Substitutions in a minibinder against the rat immunoglobulin mu Fc receptor

Target, the Ig-like domain of the Rattus norvegicus immunoglobulin mu Fc receptor: RLEVELGGSVFIECPLPQTHVRMYLCRQMTNPAICATVVSNIFVKKEYKRRVTLKPSLNKKLFLVEMTQLTKDDEGIYACGVGTNTDLGKTQKVTLNV

Starting binder: SSEEEEEAEKKLAIVKQLIKILKREKREEGEDKLDAEAVDRFANVMKLLFGEDIVAPLHKKMKKALKKGETIDAILEDFENELEKLLAQQ

The two are predicted to dock like this:
Amino acid sequence: RLEVELGGSVFIECPLPQTHVRMYLCRQMTNPAICATVVSNIFVKKEYKRRVTLKPSLNKKLFLVEMTQLTKDDEGIYACGVGTNTDLGKTQKVTLNV
Amino acid sequence: SSEEEEEAEKKLAIVKQLIKILKREKREEGEDKLDAEAVDRFANVMKLLFGEDIVAPLHKKMKKALKKGETIDAILEDFENELEKLLAQQ
């Protein structure tokens, strides 16, 4: 549902209901059961380094993931939330069109 | 107390899950090493769970292991083992 120009940027708002040890954004693969981590509060996948940031905002019960320098290769379905990548009941899905 | 022991076990289970996830993420990149920023971020999360006093000496050991070029698996397994020992002493 997010539409972005080539080379542009997007902010993804992700649920943070309370302080948590792992906040993540992952990308749904061809196999929809697999969501590969893009970024977490501990890890940044190498291909996204320097163009993806994650910042919590506990006051607003959310965290923000910024993706910059977007290309057509970034188009896809992303999920974000707390816990593990497979905890789909409490994740937000975002479709990114570039 | 019994509530405190149950909380410690829950926190330890969380640590084990985080380590498993981080190992998988690095393996998928074809990397077997952490960088200093990742070690610091991991340690900061551990401080949220267990406090500075417990984590600070373990954090220093991780940084030494990183400088020696130890693998992700070795660094994180040592952290997990040392943490379990410290929690058992309580």

All structures and binding effects here come from computed models of the complex, not from measurements.

1. The starting binder, the first template, takes four substitutions: glutamate 25 to valine, glutamate 29 to lysine, valine 45 to alanine and leucine 49 to glutamate. The predicted effect is strongly negative, and no reliable complex emerges. In the template, binder Glu25 forms a salt bridge with target Arg22, and binder Glu29 lies against target Lys45 and Lys46. Removing both acids probably spoils the match to this positive surface.

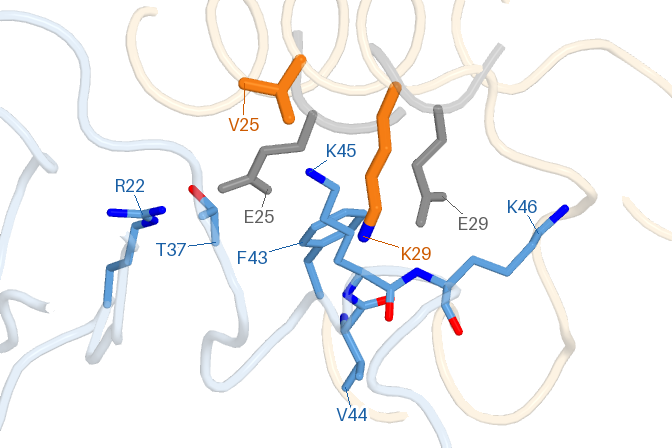
Glutamate 29 to lysine and glutamate 25 to valine on the template's pose, with old side chains gray, new ones orange and target residues, including Arg22 and Lys46, blue. The close-ups each come from a single predicted structure, whose polar contacts are dashed; the discussion ignores those that don't recur across predictions.

2. Leucine 22 to lysine, glutamate 25 to aspartate and glutamate 29 to lysine are predicted to be very damaging. The binder cannot be placed with confidence. Its Leu22 normally rests on target Ile42 and Phe43, so the new lysines plausibly bring charge to a hydrophobic patch and repel the target's own lysines.

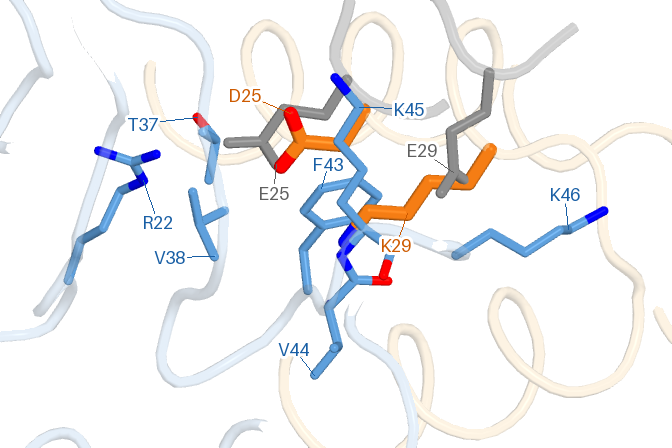
Glutamate 29 to lysine and glutamate 25 to aspartate, overlaid on the template's pose near target Arg22, Lys45 and Lys46.

3. This design combines leucine 22 to asparagine, glutamate 25 to leucine, glutamate 31 to proline and arginine 41 to methionine. Computed binding goes down sharply, leaving no dependable pose. The acids that paired with target Arg22 and Lys46 are gone, as is a leucine covering target Ile42 and Phe43. Any of these losses could matter.

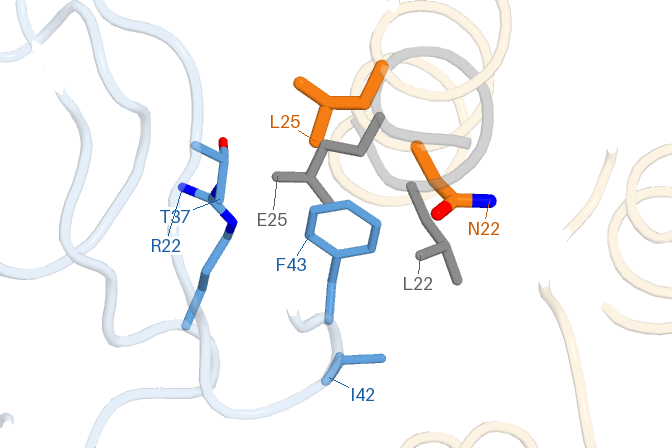
Glutamate 25 to leucine and leucine 22 to asparagine on the template's pose, beside target Arg22, Ile42 and Phe43.

4. With lysine 20 to alanine, lysine 26 to phenylalanine and glutamate 29 to aspartate, computed binding goes up sharply. This becomes the template. Binder Phe26 meets target Phe43 as the lysine did, but an aromatic ring probably suits that partner better. The shorter binder Asp29 keeps the hydrogen bond to target Lys46's backbone, adds a backbone hydrogen bond to that residue and gains a salt bridge with target Lys45. Binder position 20 has no steady contact, and no substitution is isolated.

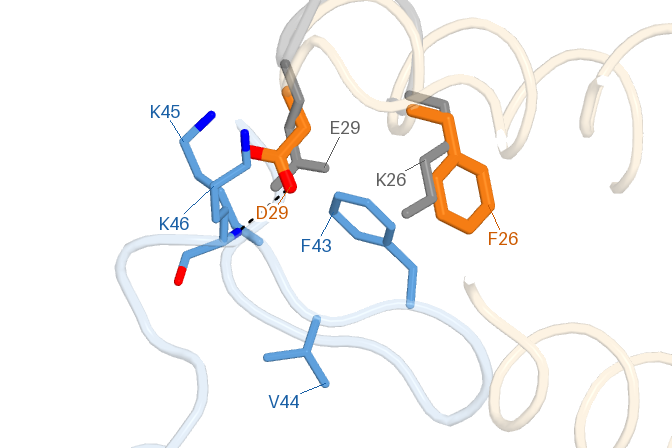
Glutamate 29 to aspartate and lysine 26 to phenylalanine, with target Phe43, Lys45 and Lys46.

5. For glutamate 25 to histidine, phenylalanine 26 to lysine and histidine 59 to glutamine, the predicted effect is strongly negative. Binder His25 still touches target Thr37 and Phe43, but loses the glutamate's hydrogen bond to target Thr37 and salt bridge with target Arg22, and the pose shifts. Losing the binder's Phe26 ring may add to the cost, while its position 59 is off the interface.

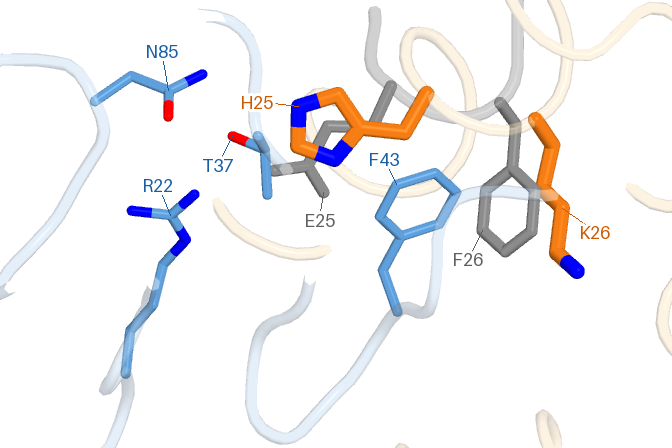
Glutamate 25 to histidine and phenylalanine 26 to lysine, with target Arg22, Thr37 and Phe43.

6. Isoleucine 14 to methionine, phenylalanine 42 to methionine and leucine 48 to tryptophan are predicted to be tolerated, without a gain, so the template stays. Binder Trp48 spreads over target Thr19, His20 and Val21, where leucine only grazed the threonine. Meanwhile binder Met14 and Leu18 draw away from target Val21, so gains and losses may cancel.

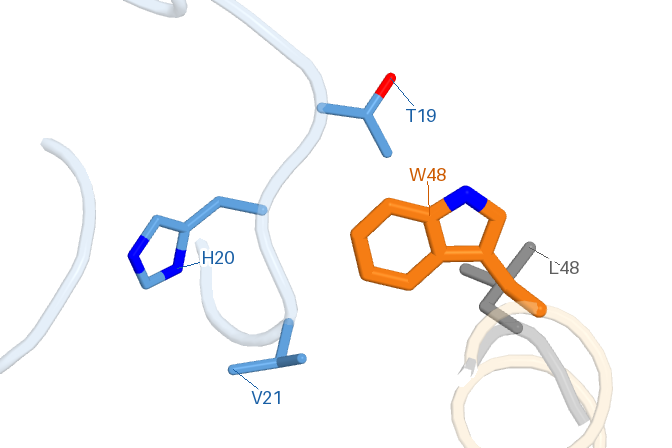
Leucine 48 to tryptophan, with target Thr19, His20 and Val21.

7. Alanine 20 to lysine, glutamate 25 to histidine and glutamate 77 to aspartate send computed binding far down. Again histidine makes neither the salt bridge to target Arg22 nor the hydrogen bond to target Thr37. Binder positions 20 and 77 make no lasting target contact, which leaves the loss of binder Glu25 as the likeliest cause.

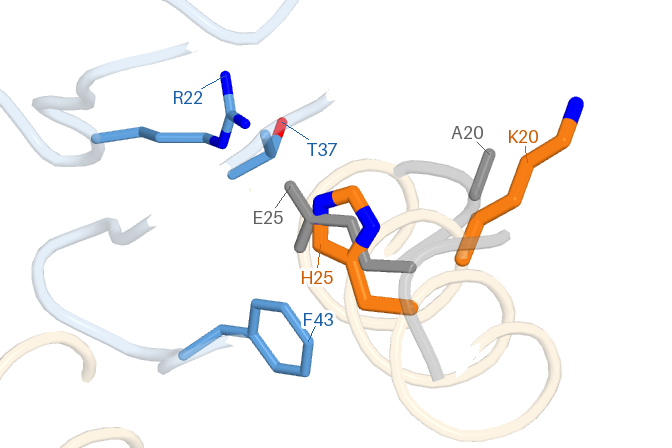
Glutamate 25 to histidine and alanine 20 to lysine, with target Arg22, Thr37 and Phe43.

8. The substitutions are leucine 18 to tyrosine, aspartate 29 to glutamate and leucine 48 to tyrosine. The predicted effect is negative. The tyrosines add contact with target Gly83 and Thr19, but binder Glu29 gives up the salt bridge with target Lys45 and the extra backbone hydrogen bond to target Lys46. The longer acid may fit this loop less well, though the bulky rings could also be responsible.

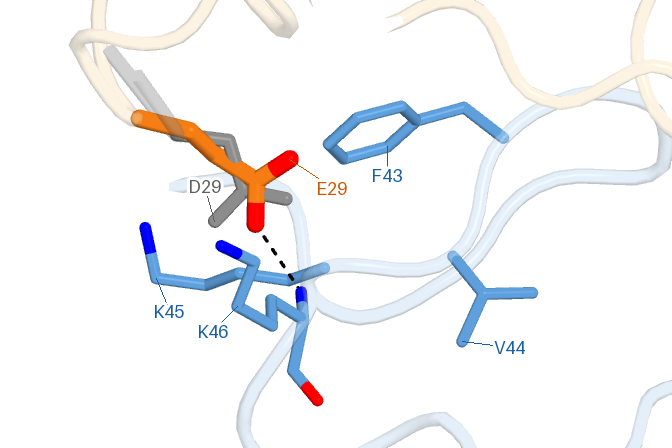
Aspartate 29 to glutamate, with target Phe43, Lys45 and Lys46.

9. Leucine 18 to aspartate, glutamate 25 to glutamine, phenylalanine 26 to methionine and glutamate 31 to leucine are predicted to be highly damaging. No trustworthy pose results. Binder Leu18 ordinarily lies on target Val21 and Arg22, and an aspartate there may be costly to bury. Glutamine also lacks the charge to pair with that arginine.

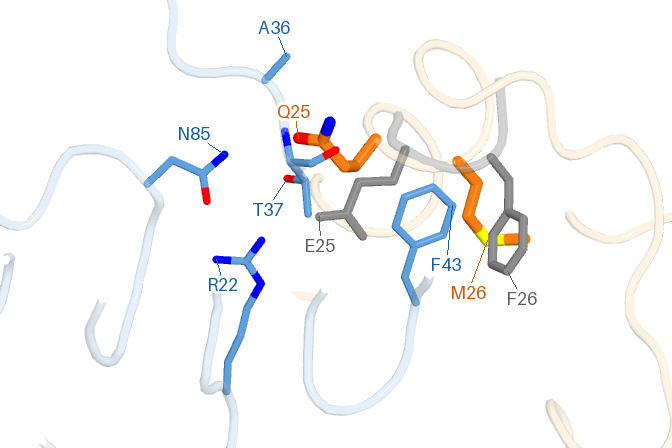
Glutamate 25 to glutamine and phenylalanine 26 to methionine, superposed on the template's pose near target Arg22, Thr37 and Phe43.

10. With leucine 22 to aspartate, aspartate 29 to alanine and glutamate 31 to aspartate, computed binding goes down steeply. The pose moves, and binder Asp22 and Asp31 form salt bridges with target Arg22 and Lys49, respectively. However, binder Ala29 loses target Lys45 and Lys46, and binder Asp35 loses target Lys49. The new ion pairs apparently cannot replace the old arrangement.

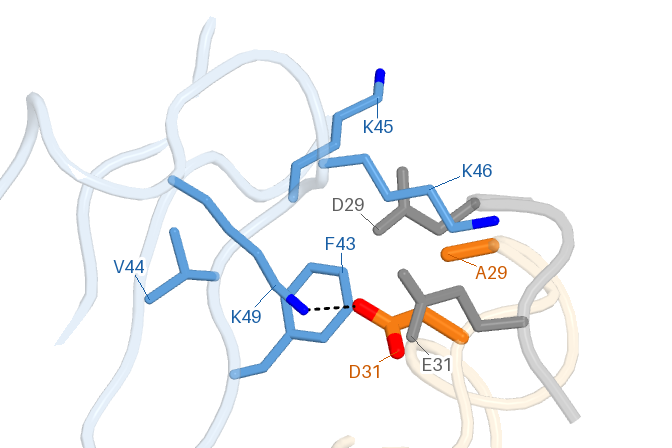
Aspartate 29 to alanine and glutamate 31 to aspartate, with target Lys45, Lys46 and Lys49.

11. This design carries leucine 22 to phenylalanine, glutamate 25 to phenylalanine and arginine 41 to serine. Its predicted effect is strongly negative, and its placement is uncertain. Phenylalanine cannot reproduce binder Glu25's polar bonds, and serine is probably too short to replace binder Arg41, which lies along target Ile42 and hydrogen-bonds to its backbone.

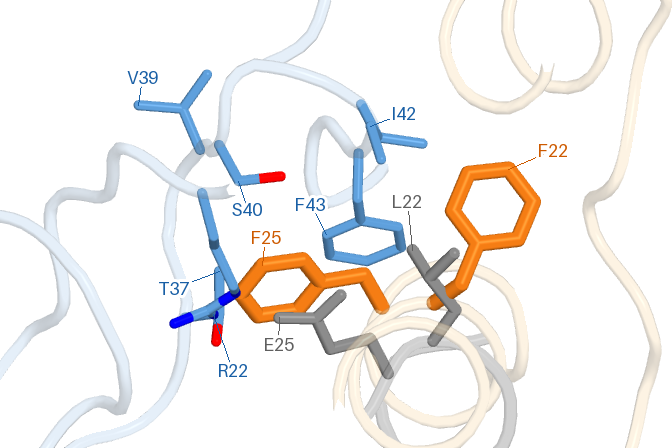
Glutamate 25 to phenylalanine and leucine 22 to phenylalanine on the template's pose, with target Arg22, Ile42 and Phe43.

12. Glutamate 25 to aspartate, alanine 38 to leucine, arginine 41 to methionine and leucine 48 to lysine are predicted to be damaging. Binder Asp25 keeps the bonds to target Arg22 and Thr37, which may explain why this design suffers less than those with histidine there. However, binder Met41 loses the hydrogen bond to target Ile42's backbone, and binder Arg24 now sits near the like-charged target Arg22.

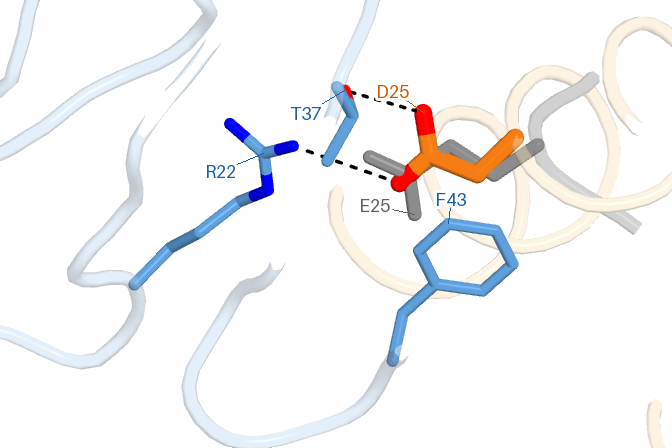
Glutamate 25 to aspartate, with target Arg22, Thr37 and Phe43.

13. After leucine 18 to phenylalanine, aspartate 35 to glutamate, alanine 38 to leucine and phenylalanine 42 to lysine, computed binding goes far down. The model settles on no convincing complex. Binder Phe42 touches target Ile42 in the template, so a charge there may be unwelcome, and the other, enlarged side chains may crowd the interface.

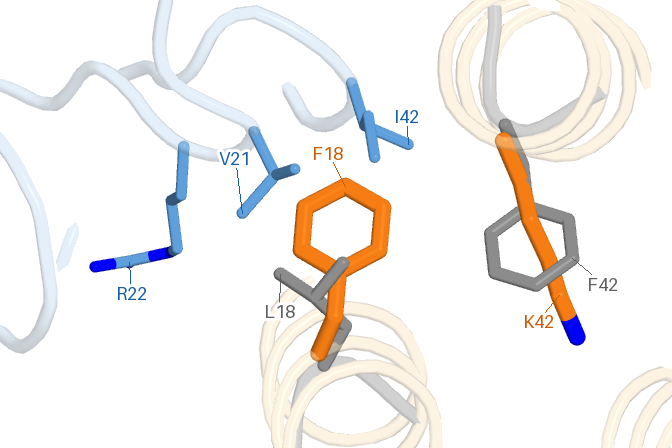
Leucine 18 to phenylalanine and phenylalanine 42 to lysine, overlaid on the template's pose by target Val21, Arg22 and Ile42.

14. Glutamate 31 to tyrosine, phenylalanine 42 to glutamate and leucine 49 to proline are predicted to be severely damaging. Without a reliable pose, the explanation rests on chemistry. Glutamate would put a charge beside target Ile42, while proline may distort the binder's second helix where it meets target Val21.

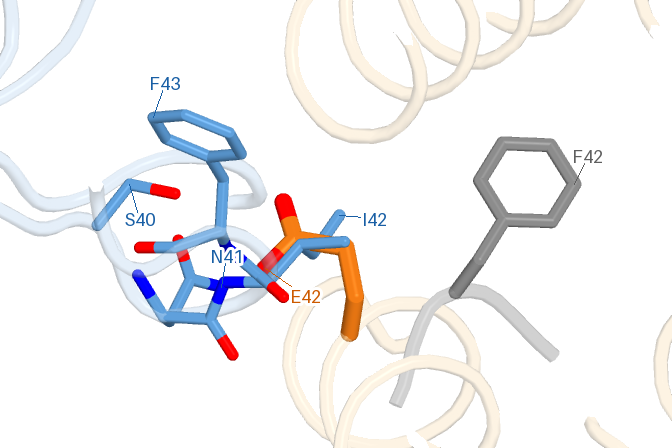
Phenylalanine 42 to glutamate on the template's pose, near target Asn41, Ile42 and Phe43.

15. Glutamate 4 to alanine, glutamate 31 to arginine, valine 45 to alanine and isoleucine 72 to valine are predicted to be advantageous, and this becomes the template. Binder Arg31 trades contact with target Lys46 for a hydrogen bond to target Val44's backbone, despite the nearby positive target Lys49. Binder Ala45 keeps target Val21 but leaves target Ile42, which binder Leu18 now reaches, and binder Gln17 and Ile21 gain target Thr84. This repacking may help, although binder Asp29 loses its salt bridge with target Lys45. Binder positions 4 and 72 are off the interface, and the credit cannot be divided.

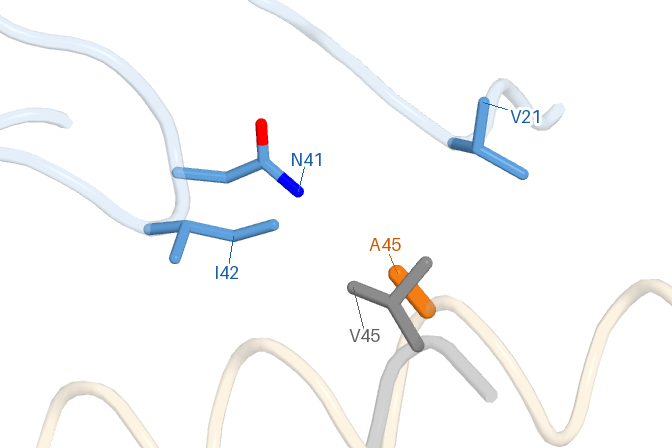
Valine 45 to alanine, with target Val21, Asn41 and Ile42.

16. For isoleucine 14 to tryptophan, glutamate 25 to glutamine and arginine 31 to glutamate, the predicted effect is strongly negative. Binder Gln25 retains the hydrogen bond to target Thr37 but not the salt bridge with target Arg22, suggesting that the charge itself matters. The bond to target Val44 also disappears, and binder Trp14's new contact with target Gly83 and Thr84 does not compensate.

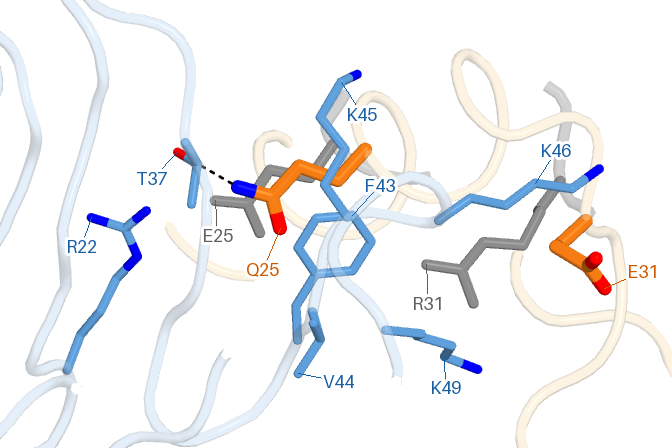
Glutamate 25 to glutamine and arginine 31 to glutamate, with target Arg22, Thr37, Val44 and Lys49.

17. With isoleucine 14 to leucine, glutamine 17 to aspartate, phenylalanine 26 to glutamate and arginine 31 to glutamate, computed binding goes down sharply. Binder Glu31 and Asp29 gain salt bridges with target Lys46 and Lys45, respectively. Yet binder Asp17 loses target Thr84, the bond to target Val44 goes, and binder Glu26 sets an acid against target Phe43. Extra negative charge seems a poor exchange for these contacts.

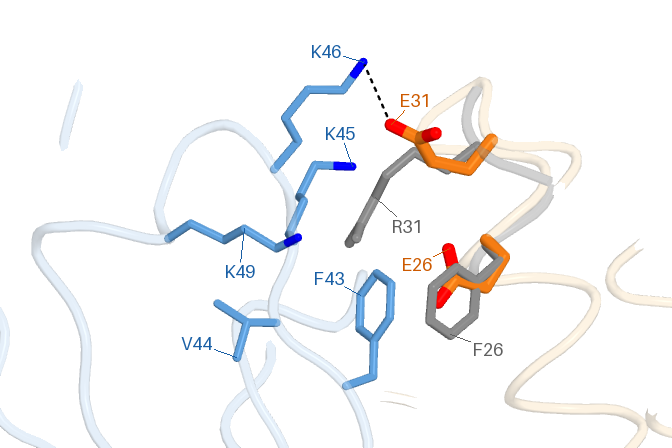
Arginine 31 to glutamate and phenylalanine 26 to glutamate, with target Phe43, Val44 and Lys46.

18. Glutamate 5 to lysine, lysine 64 to alanine and glutamate 84 to lysine are predicted to be tolerated, with binding essentially unchanged, and the template stays. None of these binder positions steadily touches the target before or after, which probably explains the result.

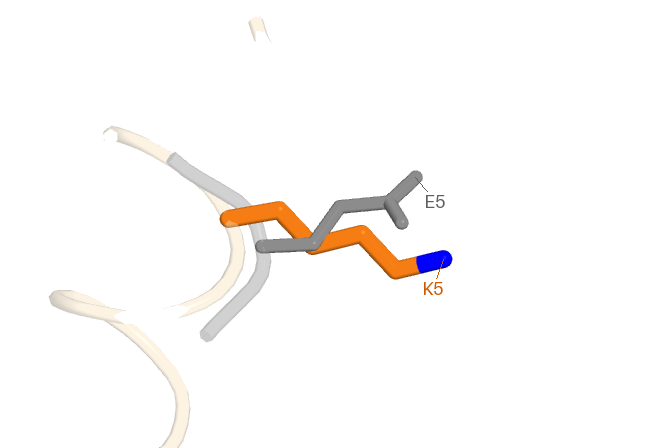
Glutamate 5 to lysine, with no target residue near enough to draw.

Design 15 is the best overall, with a confident modelled interface and far better predicted binding than the start. It carries glutamate 4 to alanine, lysine 20 to alanine, lysine 26 to phenylalanine, glutamate 29 to aspartate, glutamate 31 to arginine, valine 45 to alanine and isoleucine 72 to valine.

Final binder: SSEAEEEAEKKLAIVKQLIAILKREFREDGRDKLDAEAVDRFANAMKLLFGEDIVAPLHKKMKKALKKGETVDAILEDFENELEKLLAQQ

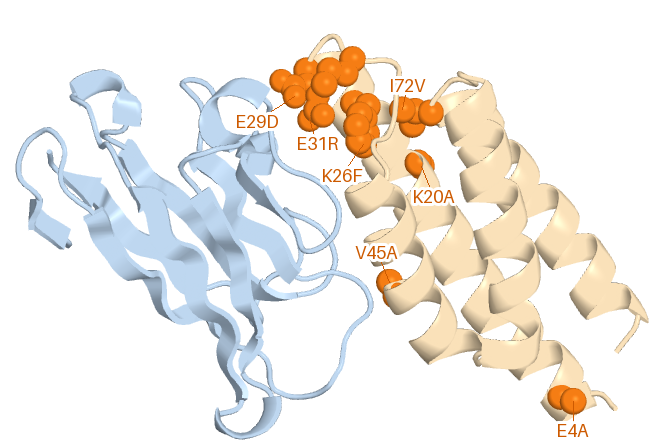
The final complex, with the target pale blue, the binder pale orange and side chains that differ from the start as orange spheres.

The predictions favor precisely placed acids beside a hydrophobic face, although each preference is inferred from combined substitutions. On the binder's first helix, the clearest is Glu25, which engages target Arg22 and Thr37; every design replacing it fares worse. Next to it, they favor an aromatic Phe26 on the binder against target Phe43, and a short acid, binder Asp29, at the backbone of target Lys46. In the following loop, binder Arg31 bonds to target Val44's backbone and binder Asp35 pairs with target Lys49.

Binder Leu18, Leu22 and Phe42 supply nonpolar cover for target Ile42, helped by the long binder Arg41, while binder Ile21 lies on target Arg22 and Thr84. A small Ala45 and a hydrophobic Leu49 on the binder meet target Val21. The predictions argue against removing the acids at binder positions 25 and 29, putting charges at its positions 18, 22, 26, 42 or 49, or placing proline in its second helix. Added bulk at binder position 48 brings no evident predicted gain, and neither do new salt bridges made at the expense of existing contacts.